# Edits to a minibinder against a glycine cleavage system H protein

The target is glycine cleavage system H protein from Bdellovibrionales.

Target sequence: MSKSLVPDELYYSAHHEWALVDENLVTVGLTGYGLHQLGEVLYLDFPEEGKNVNREGFFLSIESTKMTHDMVSPVRGTIIEVNQALLENPGILNDDPFNQGWIVKIEMDDEKDLASLMRASAYRTLIGVRAERPEPAALEPVAAPKSLGAFADDDEDEDDMDEDDE

Starting minibinder: SEREIRREMREIERAVFRKMRAQFFRKKEEIEERIARAKSERERRELVEEIEEAEKKFQHEAREVMKELRKIEKELLKELRQ

The two are predicted to dock like this:
């Protein structure tokens, strides 16, 4: 289900943002859950490219059928790209939030800001999504789950949420 | 300048959209009051369908208006570049 999808490789905020991190490049969007709360997006008021943002600093307004939503940045940095396709067709955000629905790309100043973000397990707990799915037959993980040693330095024992949810 | 045109168009888009949404919310509230006073389940279902239709109409009209405002912006920017 698209609103319950929480890809494992992303970082997440309490504001229902996702962040894909590649070195200092941070691609930011809204989760399916967050977009479900907003309703159909009809307009985005993008910032100028080159704008500096602080962590938790406002940078974008989204207008939907239900409300105005003010986005804040998950990291401190510089907005280096906005998704121009959303100017022409904001509905892409609702249709494909994790791929074509990326919103901005930020060159992050300090990777320590990532410590304030959640990984998928904690975010699933925040939105009340449980790993109580039926046995998935067709879409097995490509890689076998690694042992708990895949976290190398930590054991996580907060909850038993899975990578996906149905 | 191009920046000024873009900024002004965004302000117009925001104002127009918020007005349309406020009109939809007023209509929805009026229908919800009628639902609260409905005397049969059939009447309630018909009124719920009216809210759904009004929401779809609002979504469609909002998209069309934003599309037209975007078209006007493109024409203004094209004229500026002449």
């Amino acid at each position: 289900m698209s609103k319950s999808l929480v890809p494992d490789e992303l970082y997440y905020s309490a504001h229902h943002e996702w962040a894909l991190v590649d070195e200092n490049l941070v691609t930011v969007g809204l989760t399916g859950y967050g977009l479900h709360q907003l309703g159909e997006v009809l307009y985005l008021d993008f910032p100028e490219e080159g704008k500096n943002v602080n962590r938790e600093g406002f940078f974008l307004s989204i207008e939907s059928t239900k409300m105005t939503h003010d986005m804040v940045s998950p990291v401190r940095g510089t907005i280096i790209e906005v998704n121009q396709a959303l100017l022409e067709n904001p509905g892409i955000l609702n249709d494909d939030p994790f791929n074509q629905g990326w919103i901005v790309k930020i060159e992050m100043d300090d990777e320590k800001d990532l410590a304030s973000l959640m990984r998928a397990s904690a975010y699933r707990t925040l939105i009340g999504v449980r790993a109580e799915r039926p046995e998935p037959a067709a879409l097995e993980p490509v890689a076998a789950p690694k042992s708990l040693g895949a976290f190398a330095d930590d054991d996580e024992d907060e909850d038993d949420m899975d990578e996906d949810d149905e | 300048s191009e920046r000024e045109i873009r900024r002004e168009m965004r302000e117009i888009e925001r104002a127009v959209f918020r007005k349309m949404r406020a009109q939809f919310f007023r209509k929805k509230e009026e229908i919800e009051e009628r639902i609260a006073r409905a005397k049969s389940e059939r009447e309630r279902r018909e009124l719920v369908e009216e809210i759904e239709e009004a929401e779809k109409k609002f979504q469609h009209e909002a998209r069309e208006v934003m599309k037209e405002l975007r078209k006007i912006e493109k024409e203004l920017l094209k004229e500026l570049r002449q």

All structures and binding outcomes here are computed predictions, and none has been measured.

## Arg18His + Arg70Tyr

With Arg18His + Arg70Tyr, affinity for the target is predicted to decrease. The edits replace an arginine on each binder helix with an aromatic ring. Neither the parent nor the mutant docks reliably, so contacts cannot explain the decline.

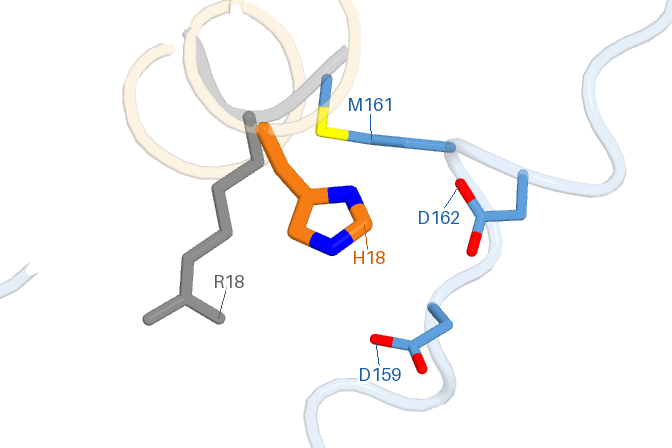
Arg18His near target Asp159, Met161 and Asp162, with the parent overlaid on the mutant pose (old side chain gray, new orange, target residues blue). Throughout, dashed lines are the polar contacts of just the one model drawn; a bond that most other predictions lack is treated as absent in the text.

## Arg3Asn + Phe17Gln + Phe58Gln

The Arg3Asn + Phe17Gln + Phe58Gln mutant is expected to be less able to bind. Neutral amides replace a charge and a ring on helix 1 and a ring on helix 2. Losing hydrophobic surface may hurt, but no dependable pose exists to support this.

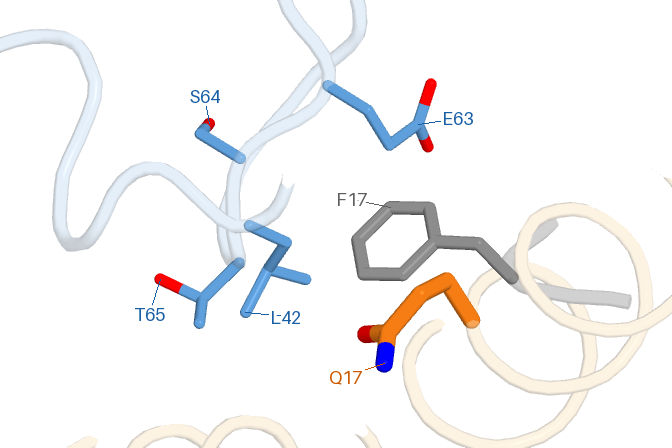
Phe17Gln with target Leu42, Glu63, Ser64 and Thr65.

## Arg14Lys + Phe17Ser + Glu55Thr

For Arg14Lys + Phe17Ser + Glu55Thr, predicted binding is down. Helix 1 keeps its charge but loses a ring, and helix 2 loses an acid. The binding mode remains unresolved, as does the cause.

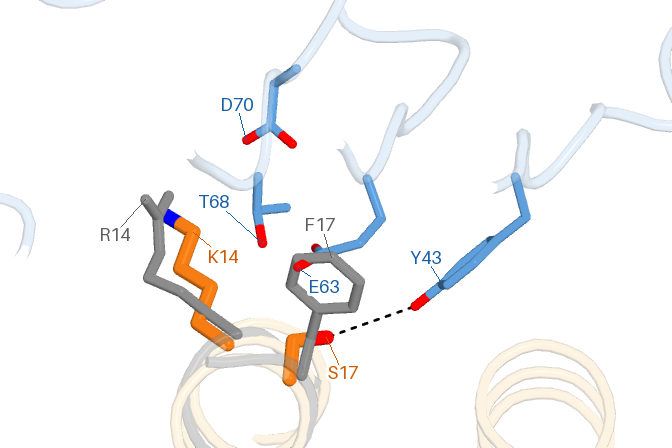
Phe17Ser and Arg14Lys with target Tyr43, Glu63, Thr68 and Asp70, the parent overlaid on the mutant pose.

## Phe17Tyr + Arg21Glu + Gln59Arg + Arg70Ile

With Phe17Tyr + Arg21Glu + Gln59Arg + Arg70Ile in place, modelled binding falls. The charge reversal at binder position 21 could be unfavorable against this acidic target, but four simultaneous edits and uncertain docking prevent attribution.

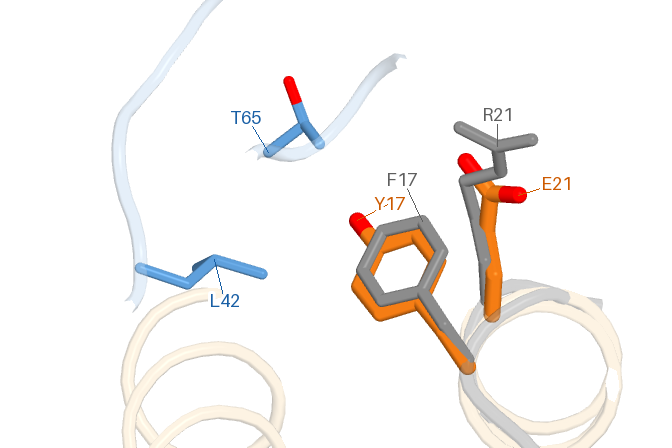
Arg21Glu and Phe17Tyr with target Leu42 and Thr65, the parent overlaid on the mutant pose.

## Arg3Lys + Glu13Trp + Phe17Gln + Arg18Ile

Arg3Lys + Glu13Trp + Phe17Gln + Arg18Ile is predicted to be detrimental to binding. Redistributing charged and hydrophobic side chains along helix 1 yields no reliable interface to interpret. The starting design remains the parent.

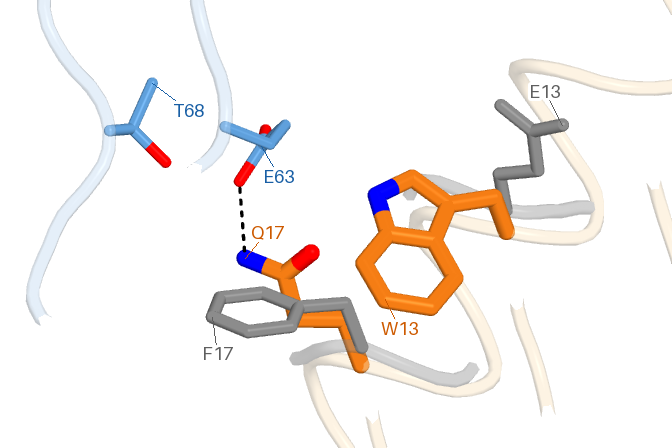
Phe17Gln and Glu13Trp with target Glu63 and Thr68, the parent overlaid on the mutant pose.

## Arg34Lys + Glu43Lys + Gln59Ile

Once Arg34Lys + Glu43Lys + Gln59Ile is introduced, the computed interaction strengthens, and a defined pose emerges. Binder Ile59, on helix 2, rests against target Glu40, Leu42 and Thr65, while neither new lysine makes a persistent contact.

A branched hydrophobic side chain plausibly suits target Leu42 better than glutamine, although the added positive charge may also help. This mutant becomes the parent.

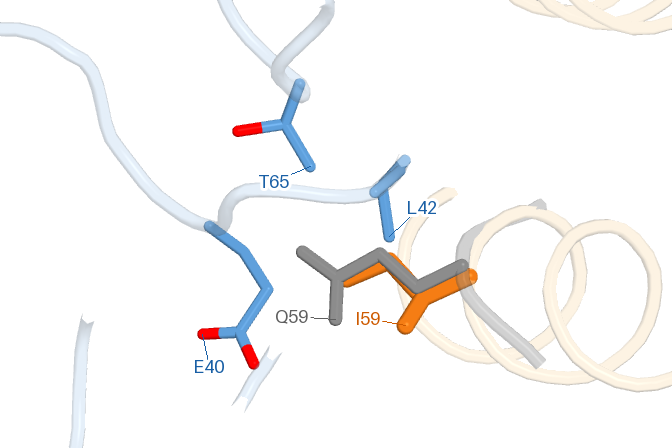
Gln59Ile with target Glu40, Leu42 and Thr65, the parent overlaid on the mutant pose.

## Arg10Lys + Glu13Phe + Ala38Ser + Glu41Arg

With Arg10Lys + Glu13Phe + Ala38Ser + Glu41Arg, affinity is predicted to increase. The binder shifts on the target. On helix 1, Arg10 only grazes target Tyr43 and Asp45, whereas Lys10 forms a salt bridge with Asp45 and a hydrogen bond to the target's Phe46 backbone.

Binder Phe13 lies against target Tyr43, as the glutamate does, but offers a nonpolar face and removes an acid from an interface with acidic neighbors. Binder Ser38, in the loop, brushes target Asp162, and binder Arg41 has no lasting contact. The helix 1 edits are the likelier contributors, and all four are carried forward.

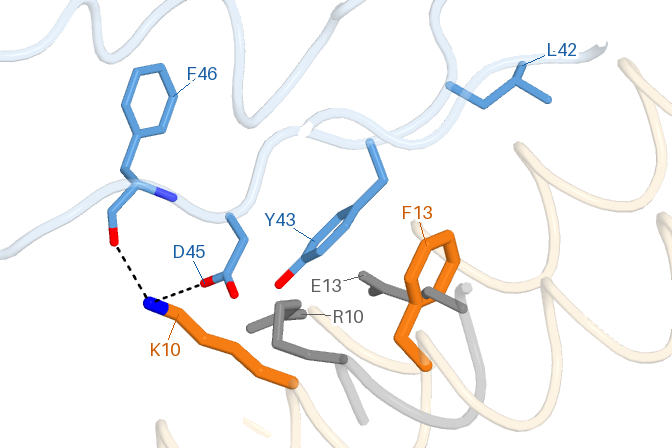
Arg10Lys and Glu13Phe with target Leu42, Tyr43, Asp45 and Phe46.

## Phe13Trp + Arg21Ser

The Phe13Trp + Arg21Ser mutant is expected to bind less well, and it no longer docks reliably. In the parent, binder Arg21 forms a salt bridge with target Glu63 and hydrogen bonds to target Thr68 and the Ser64 and Met67 backbones. Serine is uncharged and probably too short to span this network. Tryptophan might also crowd target Tyr43. The parent is retained.

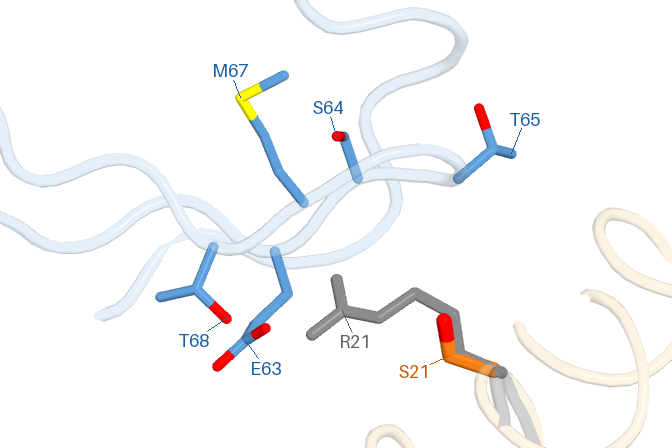
Arg21Ser with target Glu63, Ser64, Thr65, Met67 and Thr68, the mutant overlaid on the parent pose.

## Phe13Met + Arg14Tyr + Arg18Tyr + Arg70Leu

For Phe13Met + Arg14Tyr + Arg18Tyr + Arg70Leu, predicted binding is about flat. In a shifted pose, binder Met13 still covers target Tyr43. Binder Tyr14 trades salt bridges with target Asp45 and Glu63 for a hydrogen bond and packing, respectively, and Tyr18 loses the arginine's bridge to Glu63.

Binder Leu70 meets target Tyr43 instead of Leu87. New contacts from binder Ala62 and Arg63 to target Val41, Leu42 and Pro90 may offset the losses. The parent is unchanged.

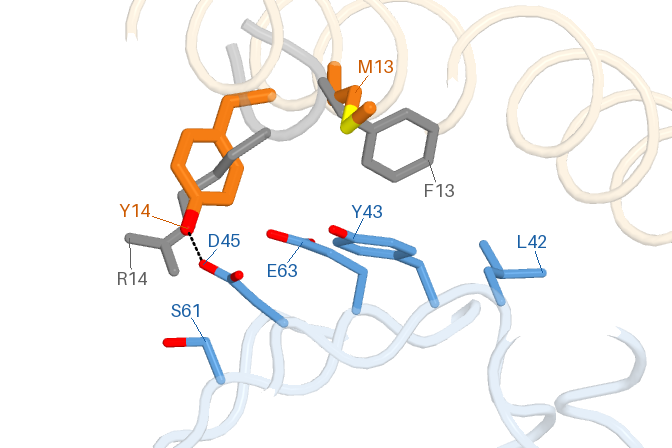
Arg14Tyr and Phe13Met with target Leu42, Tyr43, Asp45, Ser61 and Glu63.

## Phe13Leu + Arg18Lys

With Phe13Leu + Arg18Lys in place, modelled binding stays roughly level. Binder Leu13 preserves the packing on target Tyr43, suggesting that an aromatic ring is optional there. Binder Lys18 drops the salt bridge to target Glu63, while binder Phe17 gains contact with Tyr43, perhaps in compensation. Neither edit is kept.

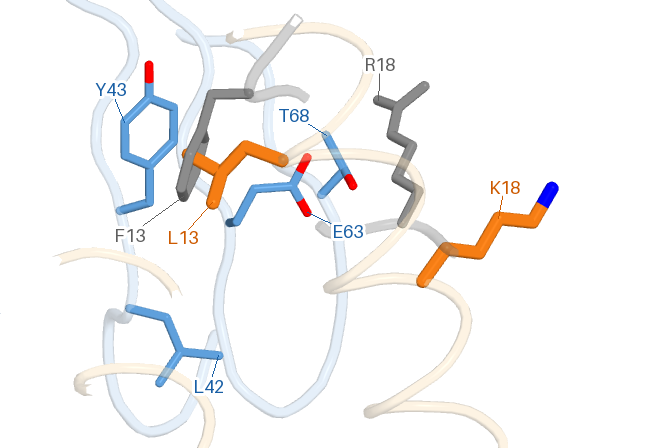
Phe13Leu and Arg18Lys with target Leu42, Tyr43, Glu63 and Thr68.

## Lys39Arg + Met66Leu

Lys39Arg + Met66Leu is predicted to be highly beneficial for binding. On helix 2, Met66 only skims target Leu42 and Tyr43, whereas Leu66 settles against target Pro90. In the binder's loop, Arg39 loses the lysine's faint contact with target Asp162.

Helix 1 also adjusts: binder Phe17 moves from target Leu42 to Tyr43, and binder Arg18 and Arg21 add packing on target Glu63 and Lys66, respectively. The compact leucine may seat both helices better, though its effect is not isolated. This mutant becomes the parent.

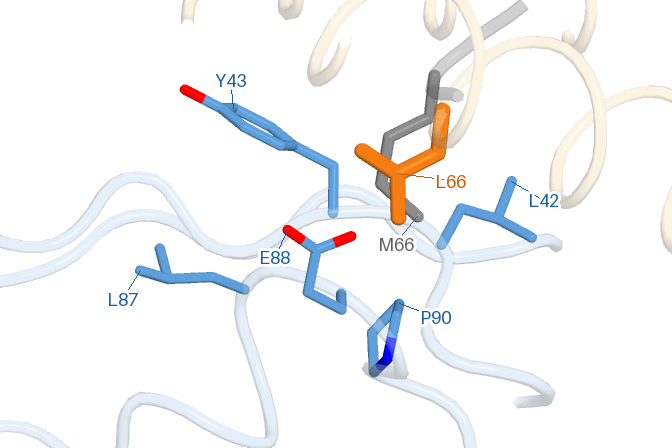
Met66Leu with target Leu42, Tyr43, Leu87, Glu88 and Pro90.

## Arg45His + Arg70Glu

Once Arg45His + Arg70Glu is introduced, the computed interaction weakens sharply. Binder position 45 has no stable contact in either form. Binder Arg70 packs against target Leu87 and hydrogen bonds to its backbone, while Glu70 does neither. The pose shifts, and binder Lys10 loses its bond to target Phe46.

Because leucine is tolerated at binder position 70 in an earlier mutant, repulsion from nearby target Glu88 may matter more than loss of the arginine itself. Both edits are discarded.

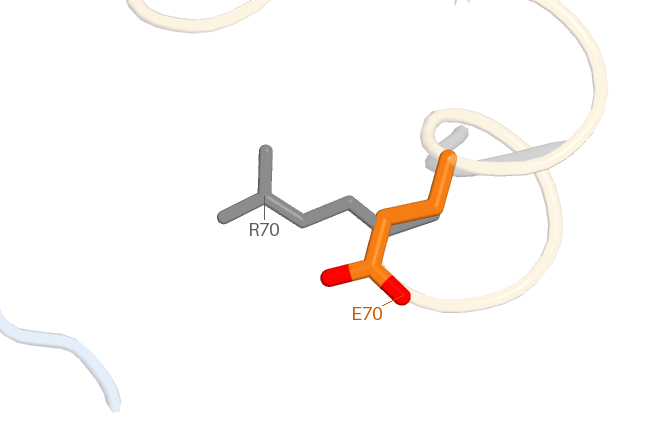
Arg70Glu, with the parent overlaid on the mutant pose and no target residue near enough to draw.

## Arg3Ala + Phe17Val + Arg70Trp

With Arg3Ala + Phe17Val + Arg70Trp, affinity is predicted to decrease greatly. Binder Ala3 cannot keep the salt bridge to target Glu48, and the smaller Val17 contacts target Leu42 instead of Tyr43. Binder Trp70 packs on target Leu87 and Glu88 but lacks the backbone hydrogen bond, and binder Leu66 leaves target Pro90. Any of these changes could contribute, and the parent stands.

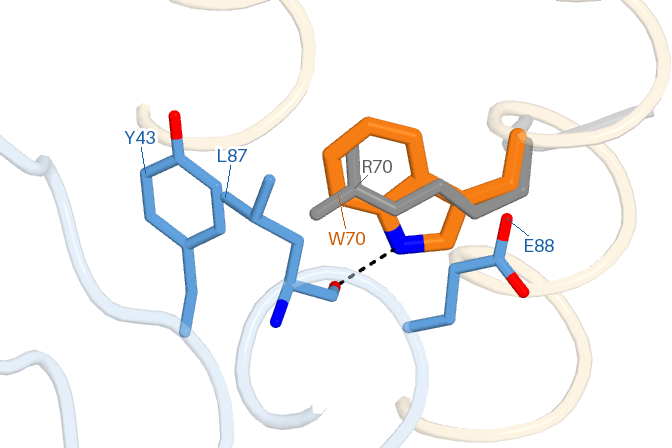
Arg70Trp with target Tyr43, Leu87 and Glu88, the parent overlaid on the mutant pose.

## Arg18Tyr + Arg21Tyr + Ala62Gly + Arg63Met

The Arg18Tyr + Arg21Tyr + Ala62Gly + Arg63Met mutant is expected to be far less able to bind, and it has no dependable pose. It removes binder Arg18 and Arg21, which pair with target Glu63, and binder Arg63, which engages target Glu40 and the Val41 backbone.

Glycine also deletes a methyl group resting on target Leu42 and may loosen helix 2. Since Arg18Tyr is tolerated in an earlier mutant, the other edits are more suspect. None is kept.

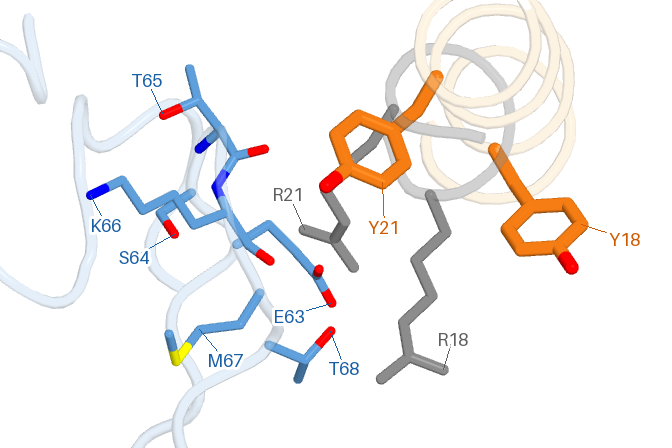
Arg21Tyr and Arg18Tyr with target Glu63 through Thr68, the mutant overlaid on the parent pose.

## Phe17Met + Glu55Gln

For Phe17Met + Glu55Gln, predicted binding is sharply down. Like valine, binder Met17 keeps contact with target Glu63 but exchanges Tyr43 for Leu42. The pose shifts, breaking the bond from binder Lys10 to target Phe46 and the bridge from binder Arg14 to target Asp45, though other salt bridges form.

Binder position 55 remains marginal, grazing target Glu40 instead of Thr65, so loss of the ring is the likelier cause. The parent is retained.

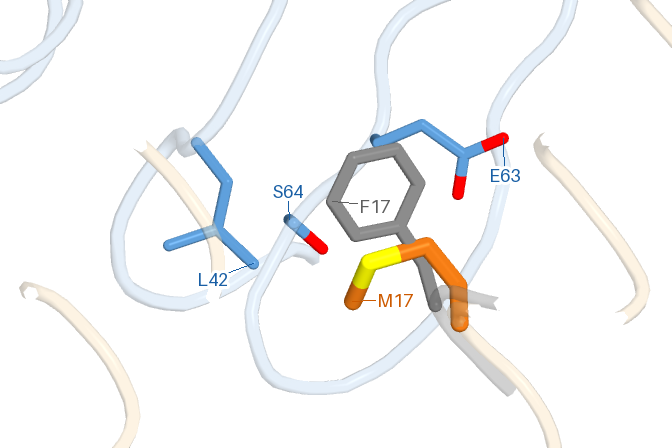
Phe17Met with target Leu42, Glu63 and Ser64, the parent overlaid on the mutant pose.

## Final design and target preferences

The best design carries Arg10Lys + Glu13Phe + Arg34Lys + Ala38Ser + Lys39Arg + Glu41Arg + Glu43Lys + Gln59Ile + Met66Leu. It has a confidently modelled interface and is predicted to bind far better than the starting design.

Final minibinder: SEREIRREMKEIFRAVFRKMRAQFFRKKEEIEEKIARSRSRRKRRELVEEIEEAEKKFIHEAREVLKELRKIEKELLKELRQ

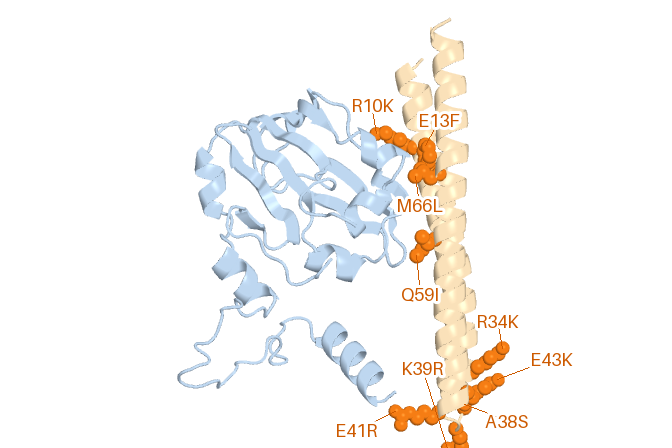
The final complex, with the target pale blue, the binder pale orange and side chains differing from the start as orange spheres.

The predictions favor a hydrophobic center on target Leu42, Tyr43 and Pro90. Binder Phe13 and Phe17 cover Tyr43, with leucine or methionine apparently acceptable at 13 and phenylalanine preferred at 17. On helix 2, binder Phe58 and Ala62 meet Leu42, Ile59 meets target Glu40 and Thr65, and Leu66 meets Pro90.

Around this center, they favor long, basic side chains. Binder Arg3 pairs with target Glu48, Lys10 and Arg14 with target Asp45, Arg18 and Arg21 with target Glu63, Arg63 with target Glu40, and Lys74 with target Glu88. Binder Arg21 and Arg70 also bond to the target backbone, while positions 14 and 18 appear more forgiving.

The predictions argue against replacing binder Phe17 or Arg21, placing an acid at binder position 70, or removing several salt bridges without compensating contacts. Each preference is inferred from mutants carrying multiple edits.